# Substitutions in a minibinder against a cupin domain protein

The binder covers a surface of helices and loops on a cupin domain protein from Eubacteriales, where hydrophobic side chains lie among charged groups and exposed backbone. The binder itself has 65 residues and meets this surface with two helices joined by a loop.

Target sequence: MDDLDIGSVLQASRGEKKISLRQLAERTGLTASMLSQIERNLVNPSINTLKVIAAALEIPMYKFFMGGGADKNLVVRRDARITLGRPEAEDIVYELLTANVSGSIEFCMMHIPAKNGSHNVESIHKGEEVAYVAQGKITVYINGAAYELETGDSVLIPPGSVHRWQNSADEEAQVLFAVTPPSF

Starting binder sequence: GRRALLEGIQYYKREIFYYQQMIAKLERSPQAKSPSTQRMIRTLEEMIERDRRPIRVLKRALAAQ

Folding the sequences together gives this model.
């Protein structure tokens, strides 16, 4: 069962930081009673309340939604992949293949539409990236240099490289990539 | 510089990524239809839209270089 349990995550995170309910109340401006009720799942906090608590605990807010150590699934099934929306009008669709977003490896499938001519899809991240062309043809620009790849080809994108993908072909391209540490 | 602009874009893309993960988790929850869960989803959607504005600003700054 992959249920939300915000209260347990709050309690565990506060315990790890060795912060009492009173101390957290002082840091957040919330009452100790309200924090206790949240930890016991007696009230459902707003997103804004969670932001304030997360900031005081110096943890990312998304931790409350991913469960403290709860997601032990090792397998991402093809029909259960999380599809990520495109930032802005970029038409590249990402599927998350990573079973655990708190791990050290980001693993995704990119779907790059036919004749995708966007020049504003540049990416930069500290992590080392490796990519494999599962379908189609694609050009990757790495620090300005162009590398043409076909199905079955792979490429290394060194840490900190500015890179972008361009599909000038008539078919969608599909590119598997892994990044460590994750860009997210 | 250009690197700083790209890093700024990445920062907001990362926030949007995590808000989308939170929404996906909430939508798959047994409590997905509850009013409180729907309020959380709506708030996260608003936060995503707010983060798209600085991305647009930064991309325009890149294009002007």

All structures and effects described here come from computation, not experiment. Substitutions always refer to the binder, and each mutant is made from, and compared with, the best design so far.

## R2N and T43I

The pair R2N and T43I is predicted to impair binding. N2 loses the salt bridge to target E122, while I43 keeps threonine's contact with target I47. Binder K25 also loses its bridge to target D2, so lost charge pairing is a plausible cause.

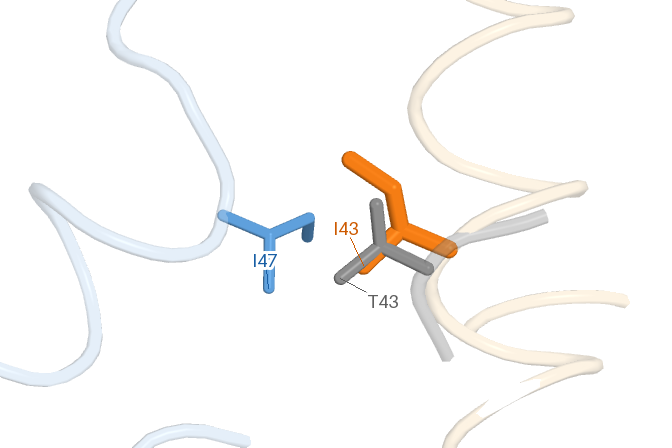
T43I beside target I47, with the old side chain gray, the new one orange and the target residue blue. Only one of the repeated predictions is pictured each time, with dashes for its possible hydrogen bonds; the discussion ignores those that don't recur across predictions.

## Q21R and L44E

Q21R with L44E greatly impairs predicted binding, and the mutant cannot be placed reliably on the target. Q21 lies near target M66, I82, L84 and L96, and L44 rests against target I47. Both substitutions bring charge into hydrophobic surroundings, which is probably costly.

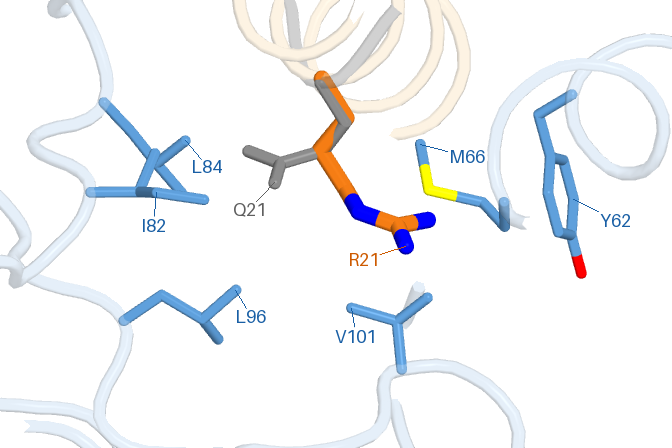
Q21R overlaid on the earlier pose, with target M66, I82, L84 and L96.

## Y18L, T43E and M47D

Together, Y18L, T43E and M47D are predicted to improve binding, and all are carried forward. In helix 2, D47 trades methionine's nonpolar contacts for a salt bridge with target K51, and E43 hydrogen-bonds to the backbone of target I47. In helix 1, L18 stays against target Y62 but gives up tyrosine's hydrogen bond to the target F184 backbone. The new polar contacts may outweigh that loss.

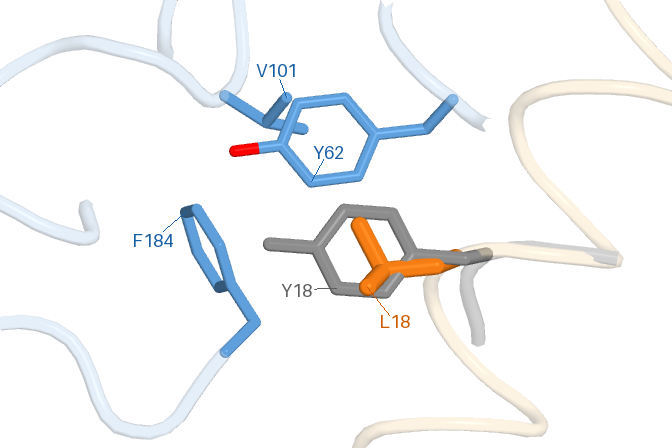
Y18L with target Y62, V101 and F184.

## P30S and T37V

Predicted binding improves with P30S and T37V, and both are kept. In the binder's loop, S30 hydrogen-bonds to target D3 through backbone and side chain, whereas proline has no donor to offer. Neighboring Q31 gains a hydrogen bond to target N44. V37 only grazes target L4 and N44, so the loop seems the likelier source of the gain.

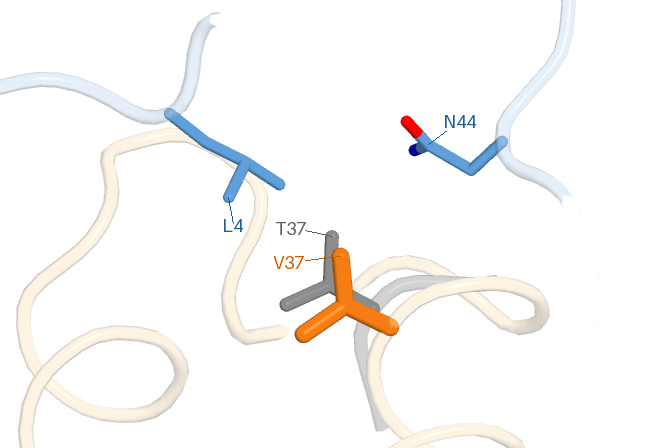
T37V with target L4 and N44.

## Q20L and R52V

The Q20L and R52V mutant is predicted to bind far more weakly and has no reliable placement. Before substitution, Q20 contacts target G85, and R52 lies at the edge of target R86, P87 and E88. Hydrophobic side chains may suit this polar loop poorly.

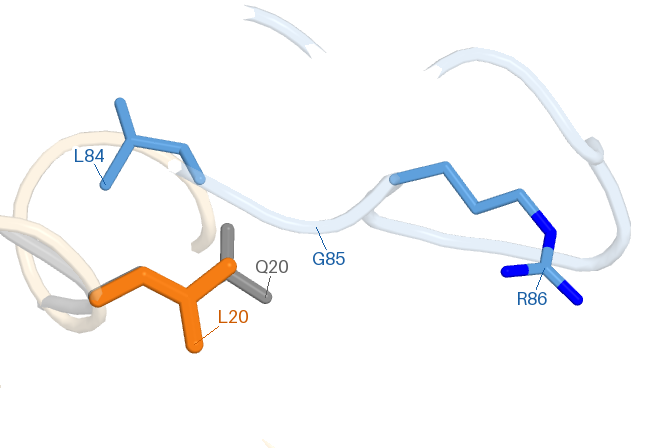
Q20L overlaid on the earlier pose, with target L84, G85 and R86.

## S30Q and E43L

S30Q and E43L are predicted to impair binding severely. Q30 still touches target D3 and L43 still touches target I47, but their hydrogen bonds disappear, as does the one from binder R39 to the target N44 backbone. Contact alone apparently cannot replace these bonds.

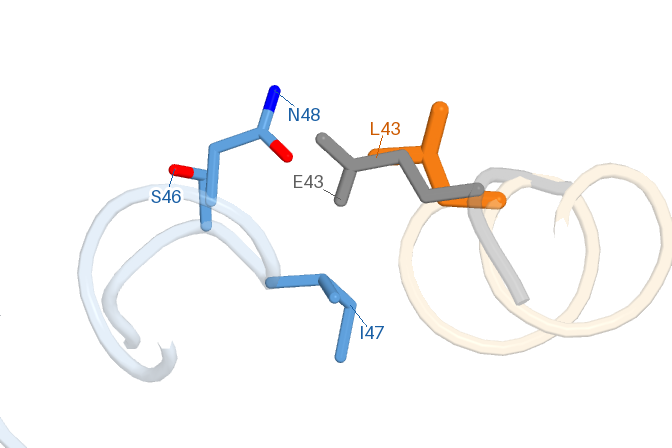
E43L with target S46, I47 and N48.

## E7Y and I9L

E7Y with I9L leaves predicted binding about the same. Both make fuller contact than before, Y7 with target I124 and H125 and L9 with target V121. Binder R28, however, loses its hydrogen bonds to the backbone of target A80 and R81, which may offset the gain.

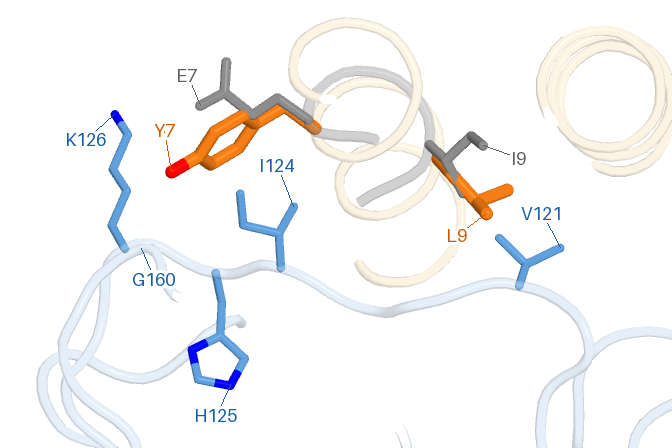
E7Y and I9L with target V121, I124 and H125.

## L18R and R39T

Little change in binding is predicted for L18R with R39T. R18 keeps leucine's contacts with target Y62 and F184 and adds a hydrogen bond to the latter's backbone. T39 loses the bond to the target N44 backbone, so the effects may cancel.

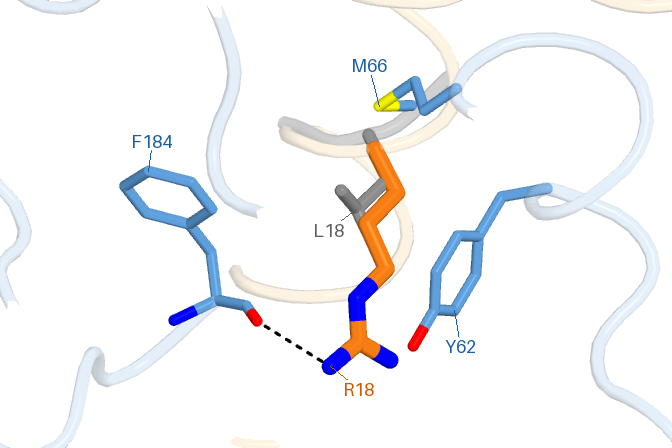
L18R with target Y62, M66 and F184.

## Q20D and Q21W

Q20D and Q21W are predicted to improve binding and join the best design so far. Where glutamine simply touches target G85, D20 hydrogen-bonds to the backbone of G85 and R86 and forms a salt bridge with R86. Binder E45 pairs with that arginine too.

Position 21 moves from contacting target M66, L84 and L96 to spanning Y62, F65, M66, N100 and V101. A broad ring plausibly suits this largely hydrophobic patch, as a carboxylate suits the loop's amides and arginine, but their contributions are not separated.

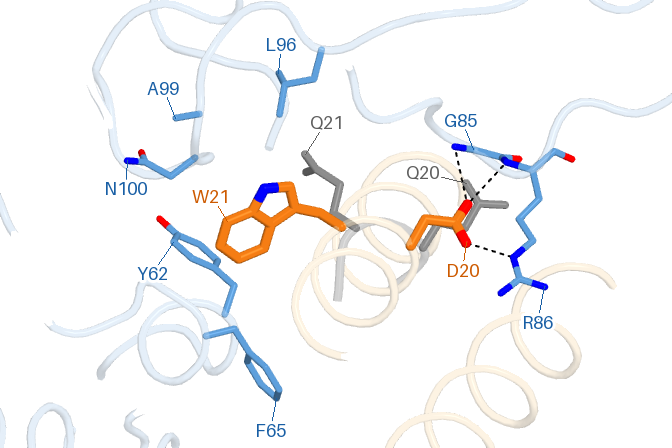
Q21W and Q20D with target Y62, F65, G85, R86 and N100.

## L18D, W21F and D47N

Combining L18D, W21F and D47N impairs predicted binding. D18 keeps target Y62 but loses V101 and F184, and neutral N47 cannot form the salt bridge to target K51. F21 remains in the hydrophobic patch, exchanging target F65 and N100 for I82 and L96, so the other two substitutions are the likelier causes.

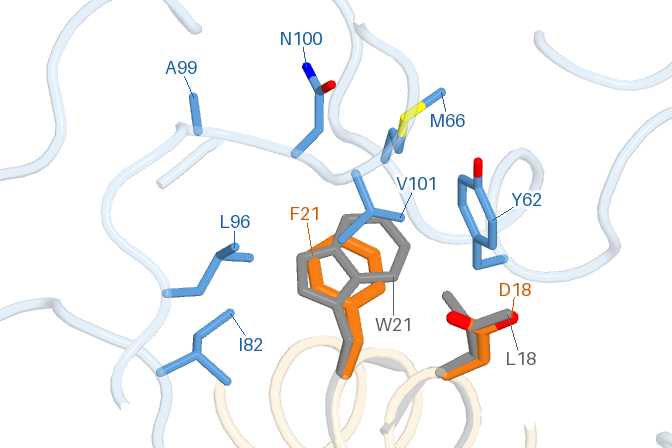
W21F and L18D with target Y62, M66, I82, L96 and V101.

## I16V and S30K

With I16V and S30K, predicted binding is essentially unchanged. V16 touches target G85 as isoleucine does. K30 loses serine's side-chain hydrogen bond to target D3 but keeps the backbone one, suggesting that the hydroxyl is dispensable.

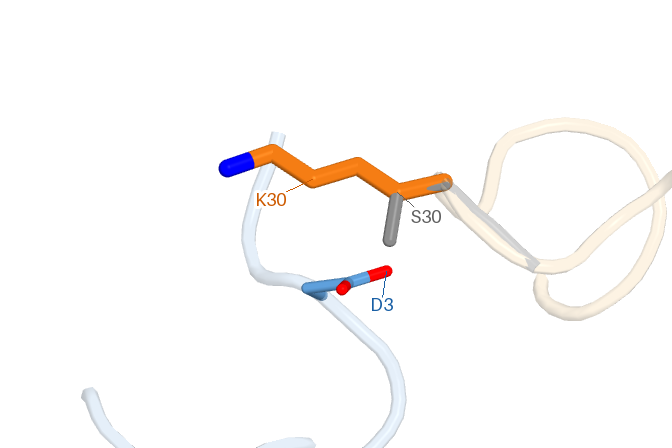
S30K with target D3.

## W21Y and R50Q

W21Y plus R50Q has no clear effect on predicted binding. Y21 leaves target Y62 and F65 but reaches I82 and L96. Q50 removes a positive charge near target K51, although any relief of repulsion brings no net benefit.

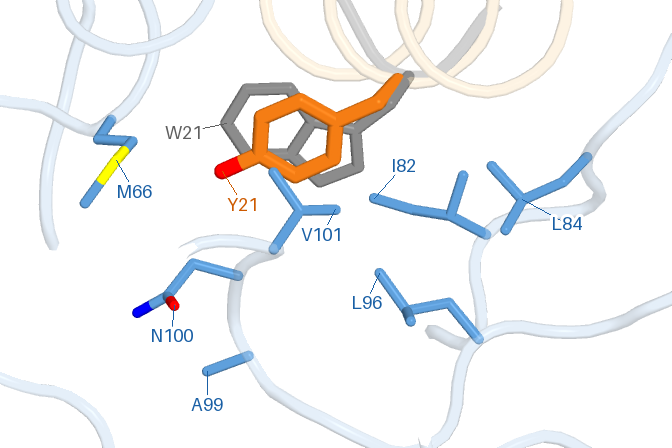
W21Y with target M66, I82, L96, N100 and V101.

## W21F and R50Q

The mutant carrying W21F and R50Q is predicted to bind about as well as the best design so far. F21 contacts the same target residues as tyrosine, and Q50 again has no lasting partner. This suggests that the ring at position 21 matters more than any polar group on it.

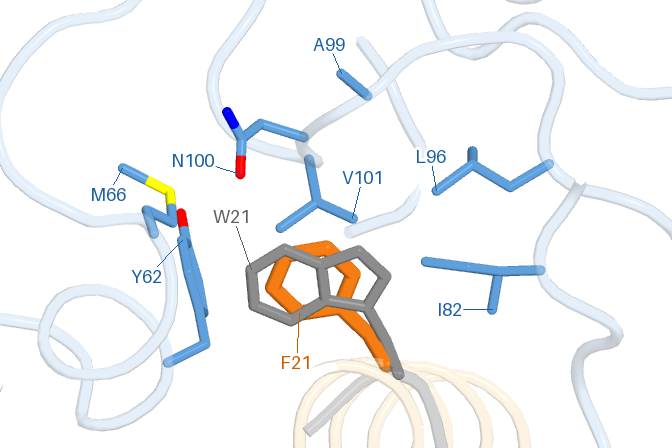
W21F with target Y62, M66, I82, L96 and V101.

## Y19E and R52E

Predicted binding holds steady with Y19E and R52E. E19 loses tyrosine's contact with target M61, and position 52 remains at the fringe of target R86. The salt bridge from binder E45 to R86 also goes, so neither lost contact appears essential.

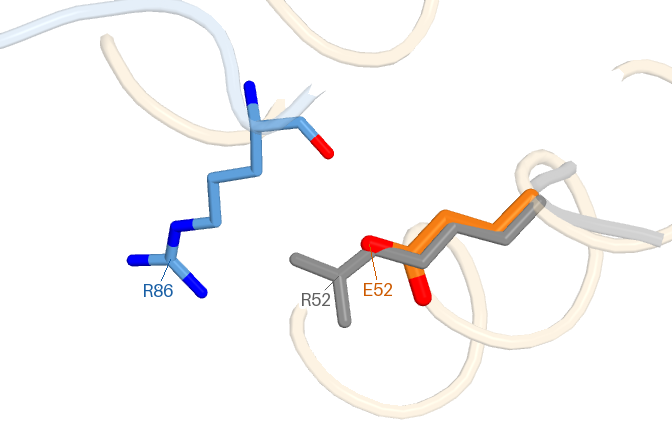
R52E with target R86.

## F17I, E43W and I48E

F17I, E43W and I48E together are predicted to impair binding. I17 retains contact with target L84 and F184, and E48 turns a contact with target R86 into a salt bridge. W43 lies against target I47 and N48 but lacks glutamate's hydrogen bond to the backbone, a possible reason for the decline.

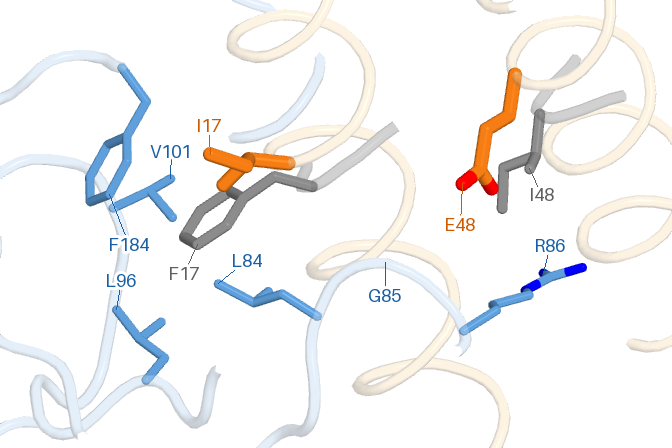
F17I and I48E with target L84, R86 and F184.

## R3L and R28F

R3L and R28F make little difference to predicted binding. The arginines hydrogen-bond to the target backbone, R3 at G160 and R28 at A80 and R81, whereas their replacements only brush the surface. The contacts do not explain why these losses are tolerated.

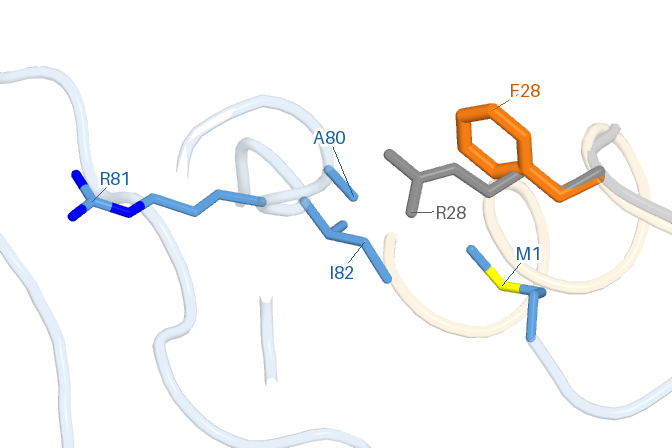
R28F with target M1, A80, R81 and I82.

## L26E and Q31S

Weaker binding is predicted for L26E with Q31S. E26 keeps leucine's neighbors, target L4 and F65, but sets a charge against these hydrophobic side chains. The shorter S31 loses the hydrogen bond to target N44. Either change could account for the result.

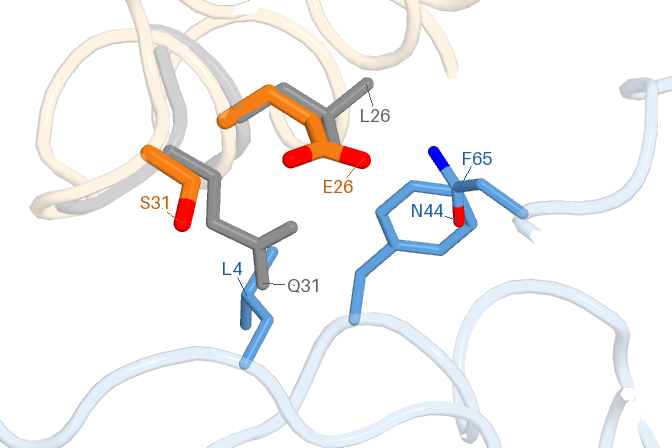
L26E and Q31S with target L4, N44 and F65.

## The resulting design

The best design overall carries Y18L, Q20D, Q21W, P30S, T37V, T43E and M47D, and is predicted to bind far better than the start, with a confidently modelled interface.

Final binder sequence: GRRALLEGIQYYKREIFLYDWMIAKLERSSQAKSPSVQRMIRELEEDIERDRRPIRVLKRALAAQ

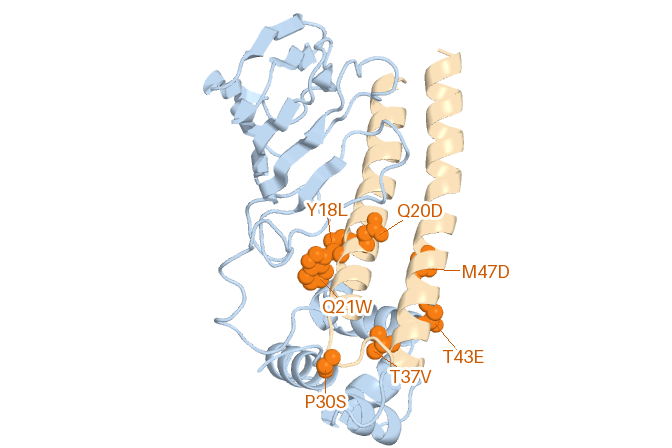
The final complex, with the target pale blue, the binder pale orange and side chains that differ from the start as orange spheres.

The predictions favor a hydrophobic center bordered by well-placed polar groups, though every mutant combines substitutions and individual roles remain inferred. At the center, they favor an aromatic ring at binder position 21 against target M66 and V101. Tryptophan serves, as do tyrosine and phenylalanine alongside R50Q. Binder L18, L26 and L44 cover the surrounding nonpolar surface, and position 18 also tolerates arginine.

Around this center, the predictions favor carboxylates: binder D20 for target G85 and R86, E43 for the target I47 backbone, and D47 for target K51. In the binder's loop, they favor hydrogen bonds from the backbone of position 30 to target D3 and from Q31 to target N44.

The changes to avoid are those found in mutants with weaker predicted binding: acidic residues at binder positions 18, 26 or 44, arginine at 21, hydrophobic residues at 20 or 43, and loss of the salt bridges at 2 or 47. Added nonpolar contact at positions 7 and 9 brings no predicted advantage.